The target is a type III toxin-antitoxin system ToxN/AbiQ family toxin from Lactobacillaceae.

Target sequence: MNKSHRPYLGIVLSINGFRYFAPLESSKPGKRVNSQLGYNVWDNPNGDDDPISFLLLNDMIPVDKACYTPINLDSEKKNNFEKYTLLLAEVNYIRPKEEAIMERAKKIYVNRTEKDIHFINKMCLDFKDLESRLTDYLAR

Starting antibody Fv, with heavy (HC) and light (LC) chains each numbered sequentially: VH: EVQLVESGGGLVQPGGSLRLSCAASEFSVRNHGMSWVRQAPGKGLEWVSVIYLLGIISYADSVKGRFTISRDSSKNTLYLQMNSLRAEDTAVYYCARLSVDKGAEYWGQGTLVTVSS VL: DIQMTQPPSPLFASVGDRVTITCRASQSVGNNLAWYQQKPGKAPKLLIYKASNLESGVPSRFSGSGSETEFTLTISSLQPDDFATYYCQQYAGKRHTFGQGTKVEIK

Modelled complex:
Amino acid sequence: MNKSHRPYLGIVLSINGFRYFAPLESSKPGKRVNSQLGYNVWDNPNGDDDPISFLLLNDMIPVDKACYTPINLDSEKKNNFEKYTLLLAEVNYIRPKEEAIMERAKKIYVNRTEKDIHFINKMCLDFKDLESRLTDYLAR
Amino acid sequence: EVQLVESGGGLVQPGGSLRLSCAASEFSVRNHGMSWVRQAPGKGLEWVSVIYLLGIISYADSVKGRFTISRDSSKNTLYLQMNSLRAEDTAVYYCARLSVDKGAEYWGQGTLVTVSS
Amino acid sequence: DIQMTQPPSPLFASVGDRVTITCRASQSVGNNLAWYQQKPGKAPKLLIYKASNLESGVPSRFSGSGSETEFTLTISSLQPDDFATYYCQQYAGKRHTFGQGTKVEIK
């Protein structure tokens, strides 16, 4: 039985005129995410140990701004210090690498939507289908 | 499976020093909060120290200034340097790994430190 | 530091009894409370986290309740394997503290 992670933690990216939510997943010993599918997150800038988290760009979904809430780090510091240190480590790694992450997310988007690559088609969500579903939902 | 193995306990005179080690397997000691918890003979559990991600450290008031928690990623090992030892520091010392939302999920079997003349 | 208070040991009970152990915090810890079981010569074992969540592999006769400053561990029908010492621990802040423990002994 897997742990429940509600609500999901992640980052929001602007791609193709949509807000995409890309989830963060807890790392596993000895594992790394493939650069064609995501971005590894470490607690140090050089990344010389196991990652602490995986940013799953292959699983990013388009969202409306009402579907997410910014994390309040001050609240977590008071109420769950272990979680606070994980979130802080993730923020410290991600923030200076935002441009590199965005470039990779755009490449994954293009590989999925404009190229016929078997591995990518198998492992990535159907971004165009999801965009259409969100557009239809919002038009109601 | 996650394993934690403490070592370095023993008999030491008051005012002496010891270094405890906790070897970890199946996870990196840098990727999780790690804690030392001690238990004096016949007594309850007492939190001693913790090291979190980003090297954030905290100590119990009873050991602050005398004990130092640290870790070595290359050896995947947590340490507790204990200086100026006192009789009341006599205890079994446990190493524990914290998990998000769970407190101390994994524990070692402990190592005994005896401070006696 | 946040002080955690448990009832004095021992607590005498018989197999089949419903056993309740309380834990009080000197200030609010939200639901950041864990319960541990410890048997002589063994390391503590996590039973309950976030006040009420059962750790994997822990029998369903164990349950936890409460929030903020008052918490309860319940064993619905005590089994022979449950004679042990039980500790509560808060982990809300960066400093963690344990209750003094409550030993459950055979009546």

All structures and outcomes here are computed predictions, with no laboratory measurement behind them.

## Mutant 1

Carrying lysine in place of HC Asn31 and phenylalanine in place of HC Tyr52, the binder is predicted to attach about as firmly as before. The lysine forms salt bridges with target Asp43 and Asp49, but HC Arg30 and HC Ser73 lose contacts with that same Asp49, perhaps cancelling the gain. Phenylalanine preserves the tyrosine's packing. The starting design remains the current lead.

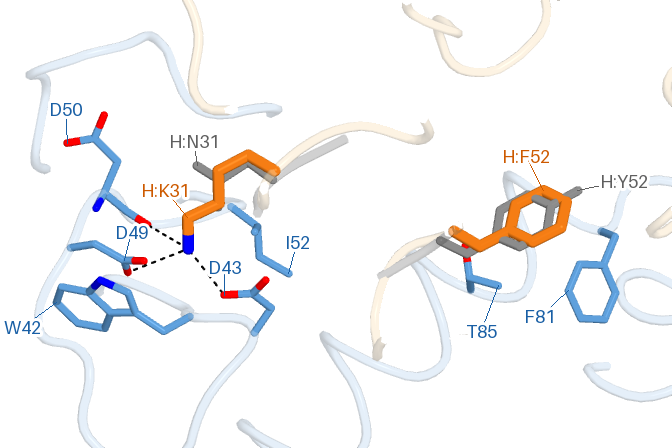
HC Lys31 and Phe52 near target Asp43, Asp49 and Phe81, with old side chains gray, new ones orange and target residues blue. These views use one predicted model apiece and draw its polar contacts as dashes; the discussion ignores those that don't recur across predictions.

## Mutant 2

For this binder, lysine in place of LC Ala92 with serine in place of LC Gly93 greatly hinders predicted binding. LC Ala92 normally shares a backbone hydrogen bond with target Phe81, which the glycine only grazes. The mutant cannot be placed reliably, so the cause is unclear.

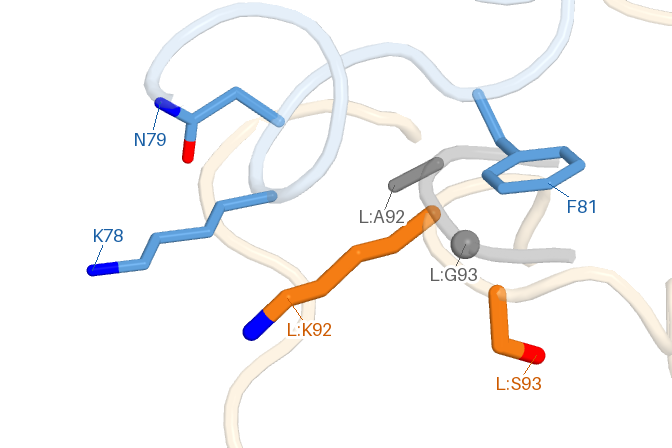
LC Lys92 and Ser93 with target Lys78, Asn79 and Phe81.

## Mutant 3

For modelled binding, alanine in place of HC Leu53 with serine in place of LC Gly93 is very harmful. The leucine rests against target Ile52, Thr85 and Leu86. Shortening it may leave a gap, though no dependable structure emerges to confirm this.

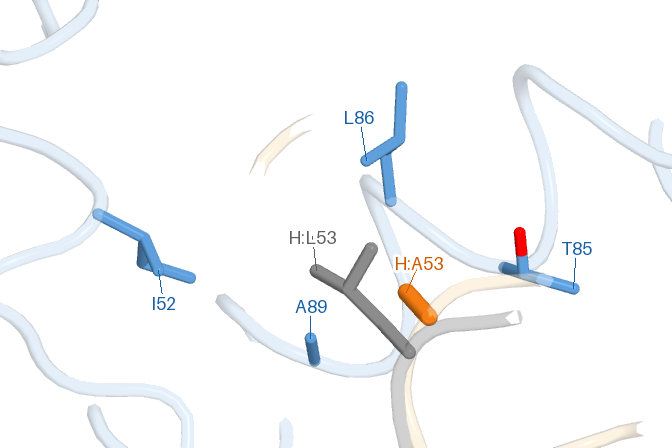
HC Ala53 with target Ile52, Thr85 and Leu86.

## Mutant 4

Threonine in place of HC Leu53 and arginine in place of HC Leu98 are expected to lower affinity sharply. Both leucines supply packing, the second against target Glu82. Arginine might seem a natural partner for that acid, but the mutant's position is too uncertain to show any pairing.

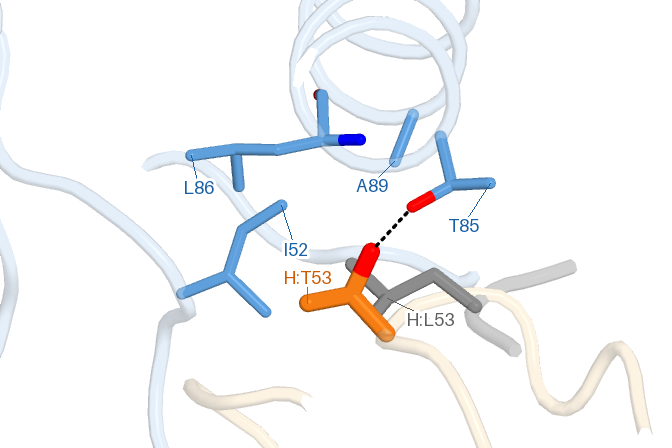
HC Thr53 with target Ile52, Thr85 and Leu86.

## Mutant 5

With methionine in place of LC Ala92 and glutamate in place of LC Lys94, predicted target engagement improves. Methionine keeps the backbone bond to target Phe81 and adds packing against target Asn79, while glutamate lies against the Phe81 ring as lysine does. The added packing or altered charge may outweigh a hydrogen bond lost between HC Gly33 and target Glu82. This mutant becomes the current lead.

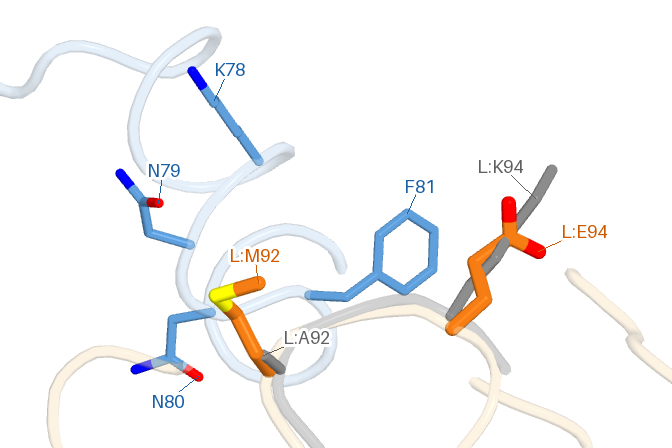
LC Met92 and Glu94 with target Asn79 and Phe81.

## Mutant 6

Carrying methionine in place of HC Leu54 and tyrosine in place of HC Ile56, the binder is predicted to hold about equally firmly. Methionine additionally reaches target Asn92, and tyrosine spreads from target Phe81 to Tyr84, Thr85 and Leu88. The wider contact brings no evident benefit, and neither mutation is kept.

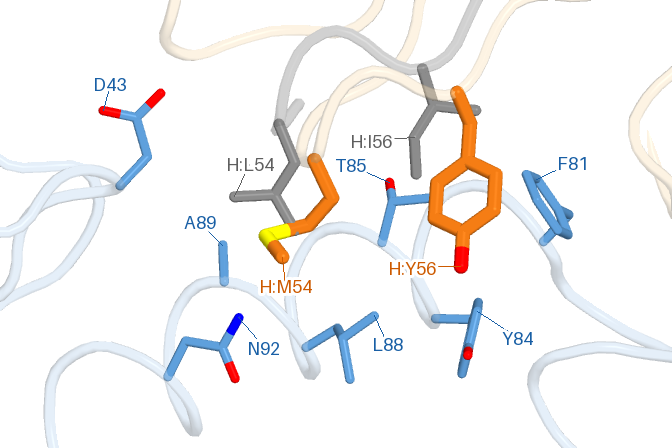
HC Met54 and Tyr56 with target Tyr84, Leu88 and Asn92.

## Mutant 7

In the current lead, alanine in place of HC Leu53 with serine in place of LC Gly93 hinders predicted binding. Alanine still meets target Thr85 and Leu86 but loses Ile52, and HC Asn31 trades its bond to target Pro51 for one to Ser27. The serine stays peripheral, so reduced packing is a plausible cause.

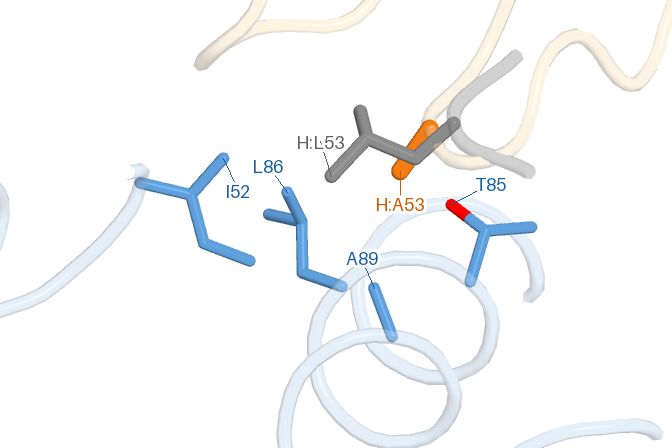
HC Ala53 with target Ile52, Thr85 and Leu86.

## Mutant 8

For modelled binding, arginine in place of HC Ser28 with phenylalanine in place of HC Leu54 is beneficial. Arginine turns a hydrogen bond with target Asp49 into a salt bridge and also touches target Asp50. Phenylalanine keeps the packing against target Leu88 and Ala89, extends to Asn92, and bonds through its backbone to target Asp43. Charge pairing and fuller coverage of the helix may both contribute. This mutant becomes the current lead.

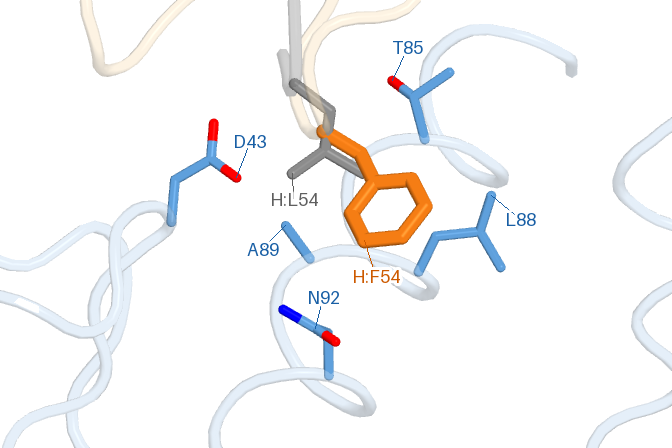
HC Phe54 with target Asp43, Leu88, Ala89 and Asn92.

## Mutant 9

Methionine in place of HC Leu53 and tyrosine in place of HC Phe54 are expected to lower affinity greatly. Tyrosine gains a hydrogen bond to target Asn92, but both positions lose target Asp43. LC Met92 also loses its backbone bond to target Phe81, suggesting that the disturbance spreads.

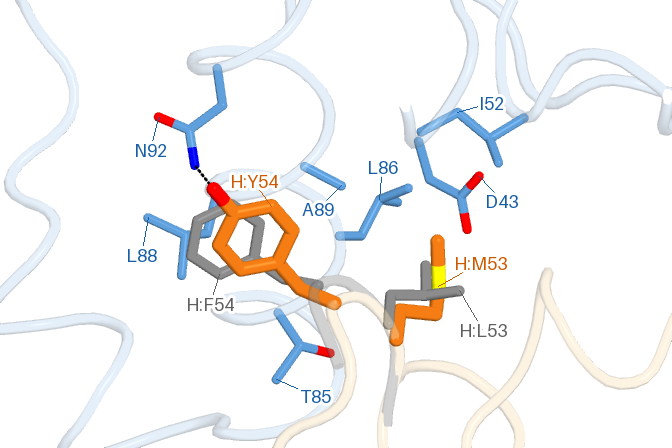
HC Met53 and Tyr54 with target Asp43, Leu86 and Asn92.

## Mutant 10

With leucine in place of HC Phe27 and serine in place of HC Arg30, predicted engagement is comparable to the current lead's. Either residue at HC position 27 only brushes target Pro29. Serine gives up the salt bridge to target Asp43 but hydrogen bonds to Asp49, which may compensate. Neither mutation is kept.

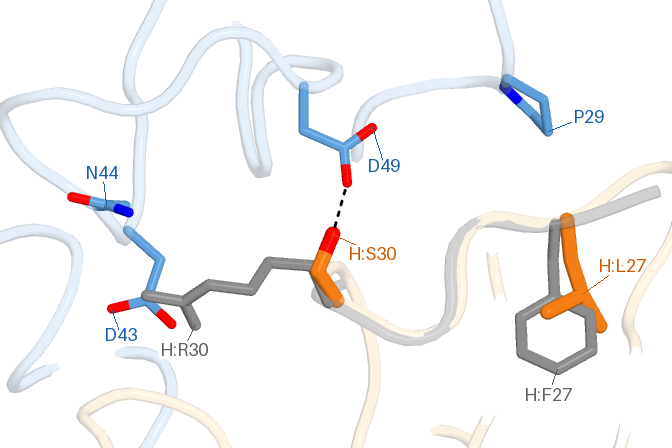
HC Leu27 and Ser30 with target Pro29, Asp43 and Asp49.

## Mutant 11

Carrying tyrosine in place of HC Glu26 and glycine in place of HC Ser99, the binder is predicted to attach far less firmly. Before and after, these positions hardly meet target Pro29 and Glu82, respectively, so the contacts do not explain the loss.

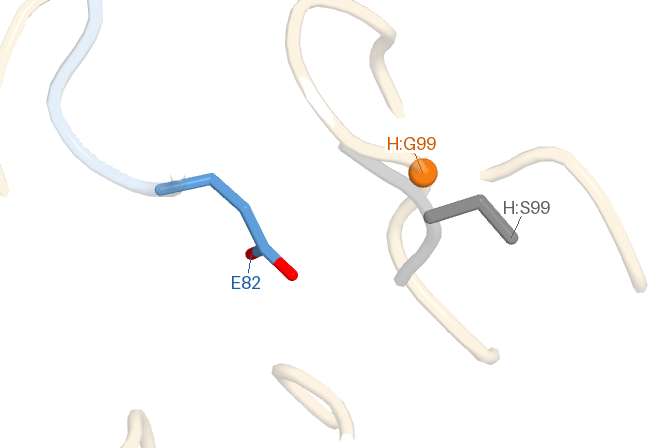
HC Gly99 with target Glu82.

## Mutant 12

For this binder, tyrosine in place of HC Phe54 with phenylalanine in place of HC Ile56 strongly hinders predicted binding. The new phenylalanine adds contact with target Leu88. Tyrosine again bonds to target Asn92 while losing the backbone bond to target Asp43, possibly a poor exchange.

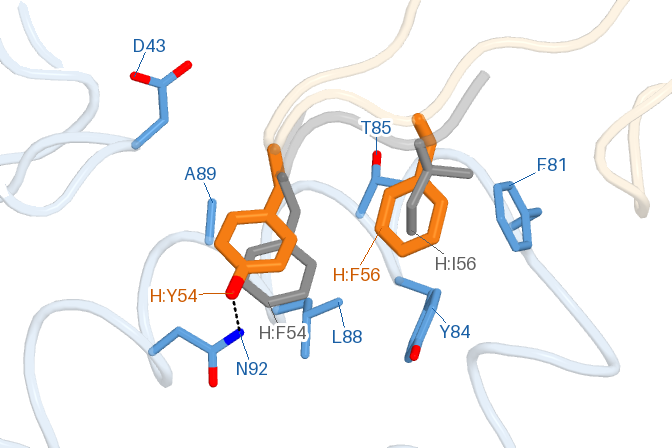
HC Tyr54 and Phe56 with target Asp43, Leu88 and Asn92.

## Mutant 13

For modelled binding, tyrosine in place of HC Arg28 with isoleucine in place of HC Leu53 is very harmful. Tyrosine preserves packing but cannot form the salt bridge to target Asp49. Isoleucine keeps target Leu86 but loses Asp43 and Thr85, perhaps because it branches closer to the backbone than leucine.

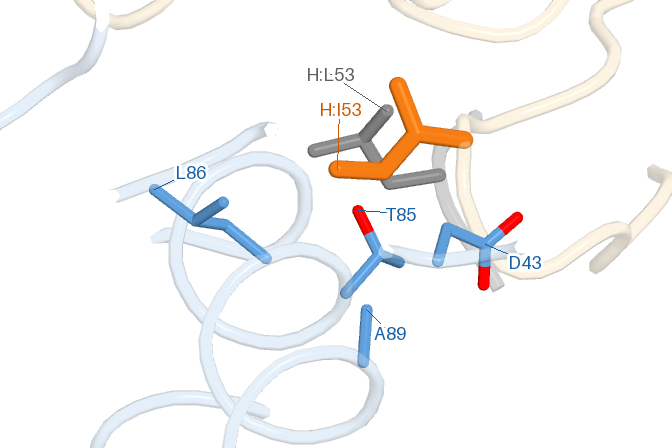
HC Ile53 with target Asp43, Thr85 and Leu86.

## Mutant 14

Tryptophan in place of HC Phe54 and leucine in place of LC Glu94 are expected to lower affinity steeply. Tryptophan may be too bulky beside target Ala89 and Asn92, or the glutamate beside target Phe81 may be missed. No trustworthy complex emerges to settle the question.

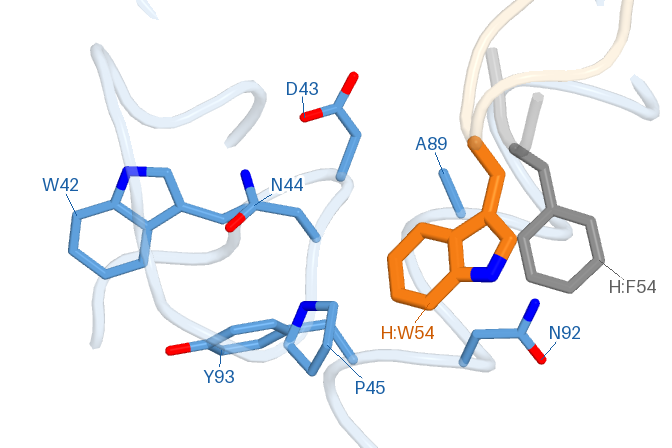
HC Trp54 with target Asp43, Ala89 and Asn92.

## Mutant 15

With lysine in place of HC Leu53 and leucine in place of LC Asn32, predicted engagement falls far below the current lead's. Lysine abandons the packing against target Thr85 and Leu86, and the new leucine cannot reproduce asparagine's hydrogen bond to the target Asn79 backbone. The binder shifts, and HC Arg28 loses its salt bridge.

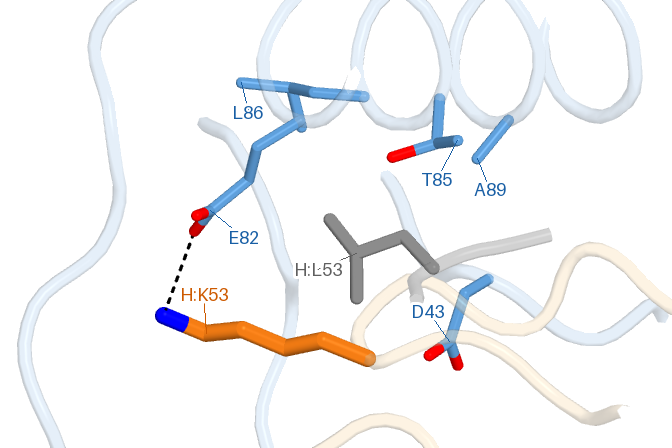
HC Lys53 with target Asp43, Glu82 and Leu86.

## Mutant 16

Carrying glycine in place of HC Leu53 and serine in place of LC Asn32, the binder is predicted to hold much less firmly. Its placement is uncertain, but glycine has no side chain to offer target Thr85 and Leu86, and serine may fall short of target Asn79.

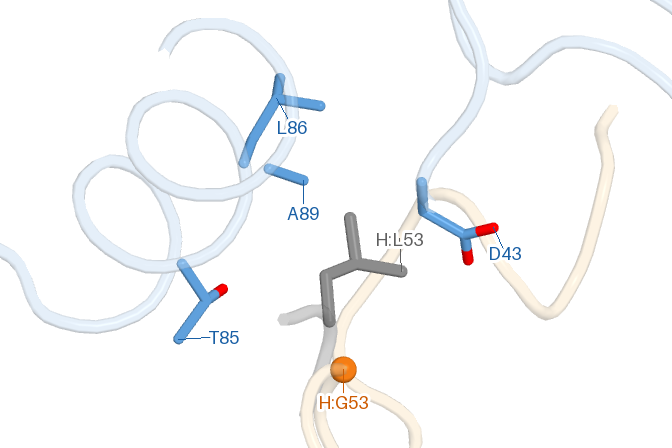
HC Gly53 with target Asp43, Thr85 and Leu86.

## Mutant 17

For this binder, valine in place of HC Ile56 with serine in place of HC Val100 severely hinders predicted binding. The new valine retains the isoleucine's contacts. Serine makes a backbone hydrogen bond to target Glu82 but loses the packing against target Glu82 and Lys83, which may be why the binder shifts.

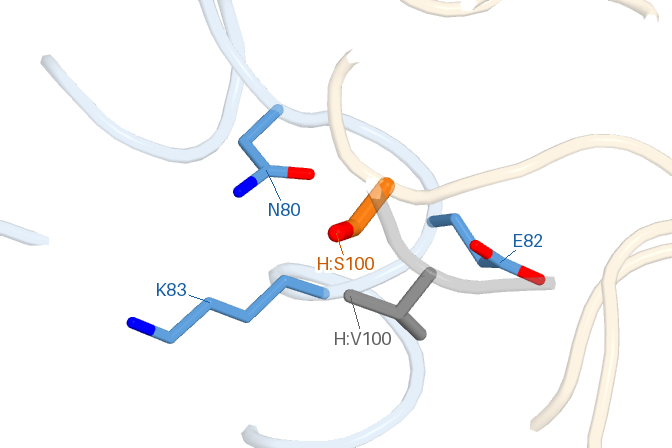
HC Ser100 with target Asn80, Glu82 and Lys83.

## The resulting design

The best design is mutant 8, which carries HC Arg28 and Phe54 together with LC Met92 and Glu94. It is predicted to bind far better than the starting design, with moderate confidence in the modelled interface.

Final sequence: VH: EVQLVESGGGLVQPGGSLRLSCAASEFRVRNHGMSWVRQAPGKGLEWVSVIYLFGIISYADSVKGRFTISRDSSKNTLYLQMNSLRAEDTAVYYCARLSVDKGAEYWGQGTLVTVSS VL: DIQMTQPPSPLFASVGDRVTITCRASQSVGNNLAWYQQKPGKAPKLLIYKASNLESGVPSRFSGSGSETEFTLTISSLQPDDFATYYCQQYMGERHTFGQGTKVEIK

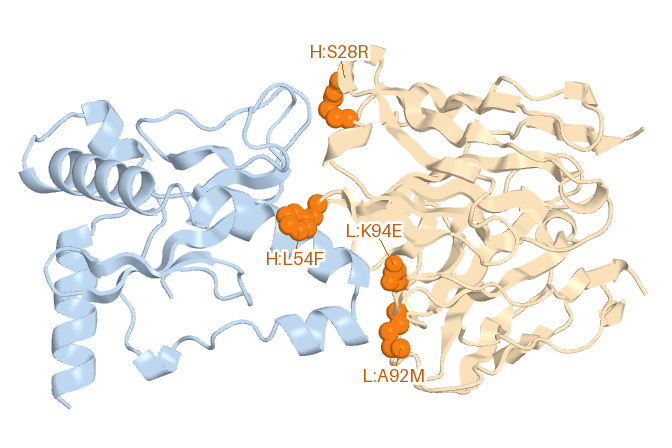
The final complex, with the target pale blue, the binder pale orange and the mutated side chains as orange spheres.

The predictions favor closely fitted hydrophobic and aromatic side chains along the target helix from Phe81 to Asn92: in HC, an aromatic ring at 52, leucine at 53 and 98, phenylalanine at 54, isoleucine at 56 and valine at 100. Near target Asn79 and Phe81, they favor the hydrogen bond from LC Asn32, along with LC Met92 and Glu94. The acidic target loop holding Asp43, Asp49 and Asp50 suits basic or hydrogen-bonding partners, with arginine favored at HC 28 and some latitude at HC 30 and 31.

The predictions argue against replacing HC Leu53 or LC Asn32, and against tyrosine or tryptophan at HC 54 or serine at HC 100. Even the peripheral HC Glu26, HC Ser99 and LC Gly93 deserve caution. Because every mutation comes paired with another, each single-position preference remains an inference.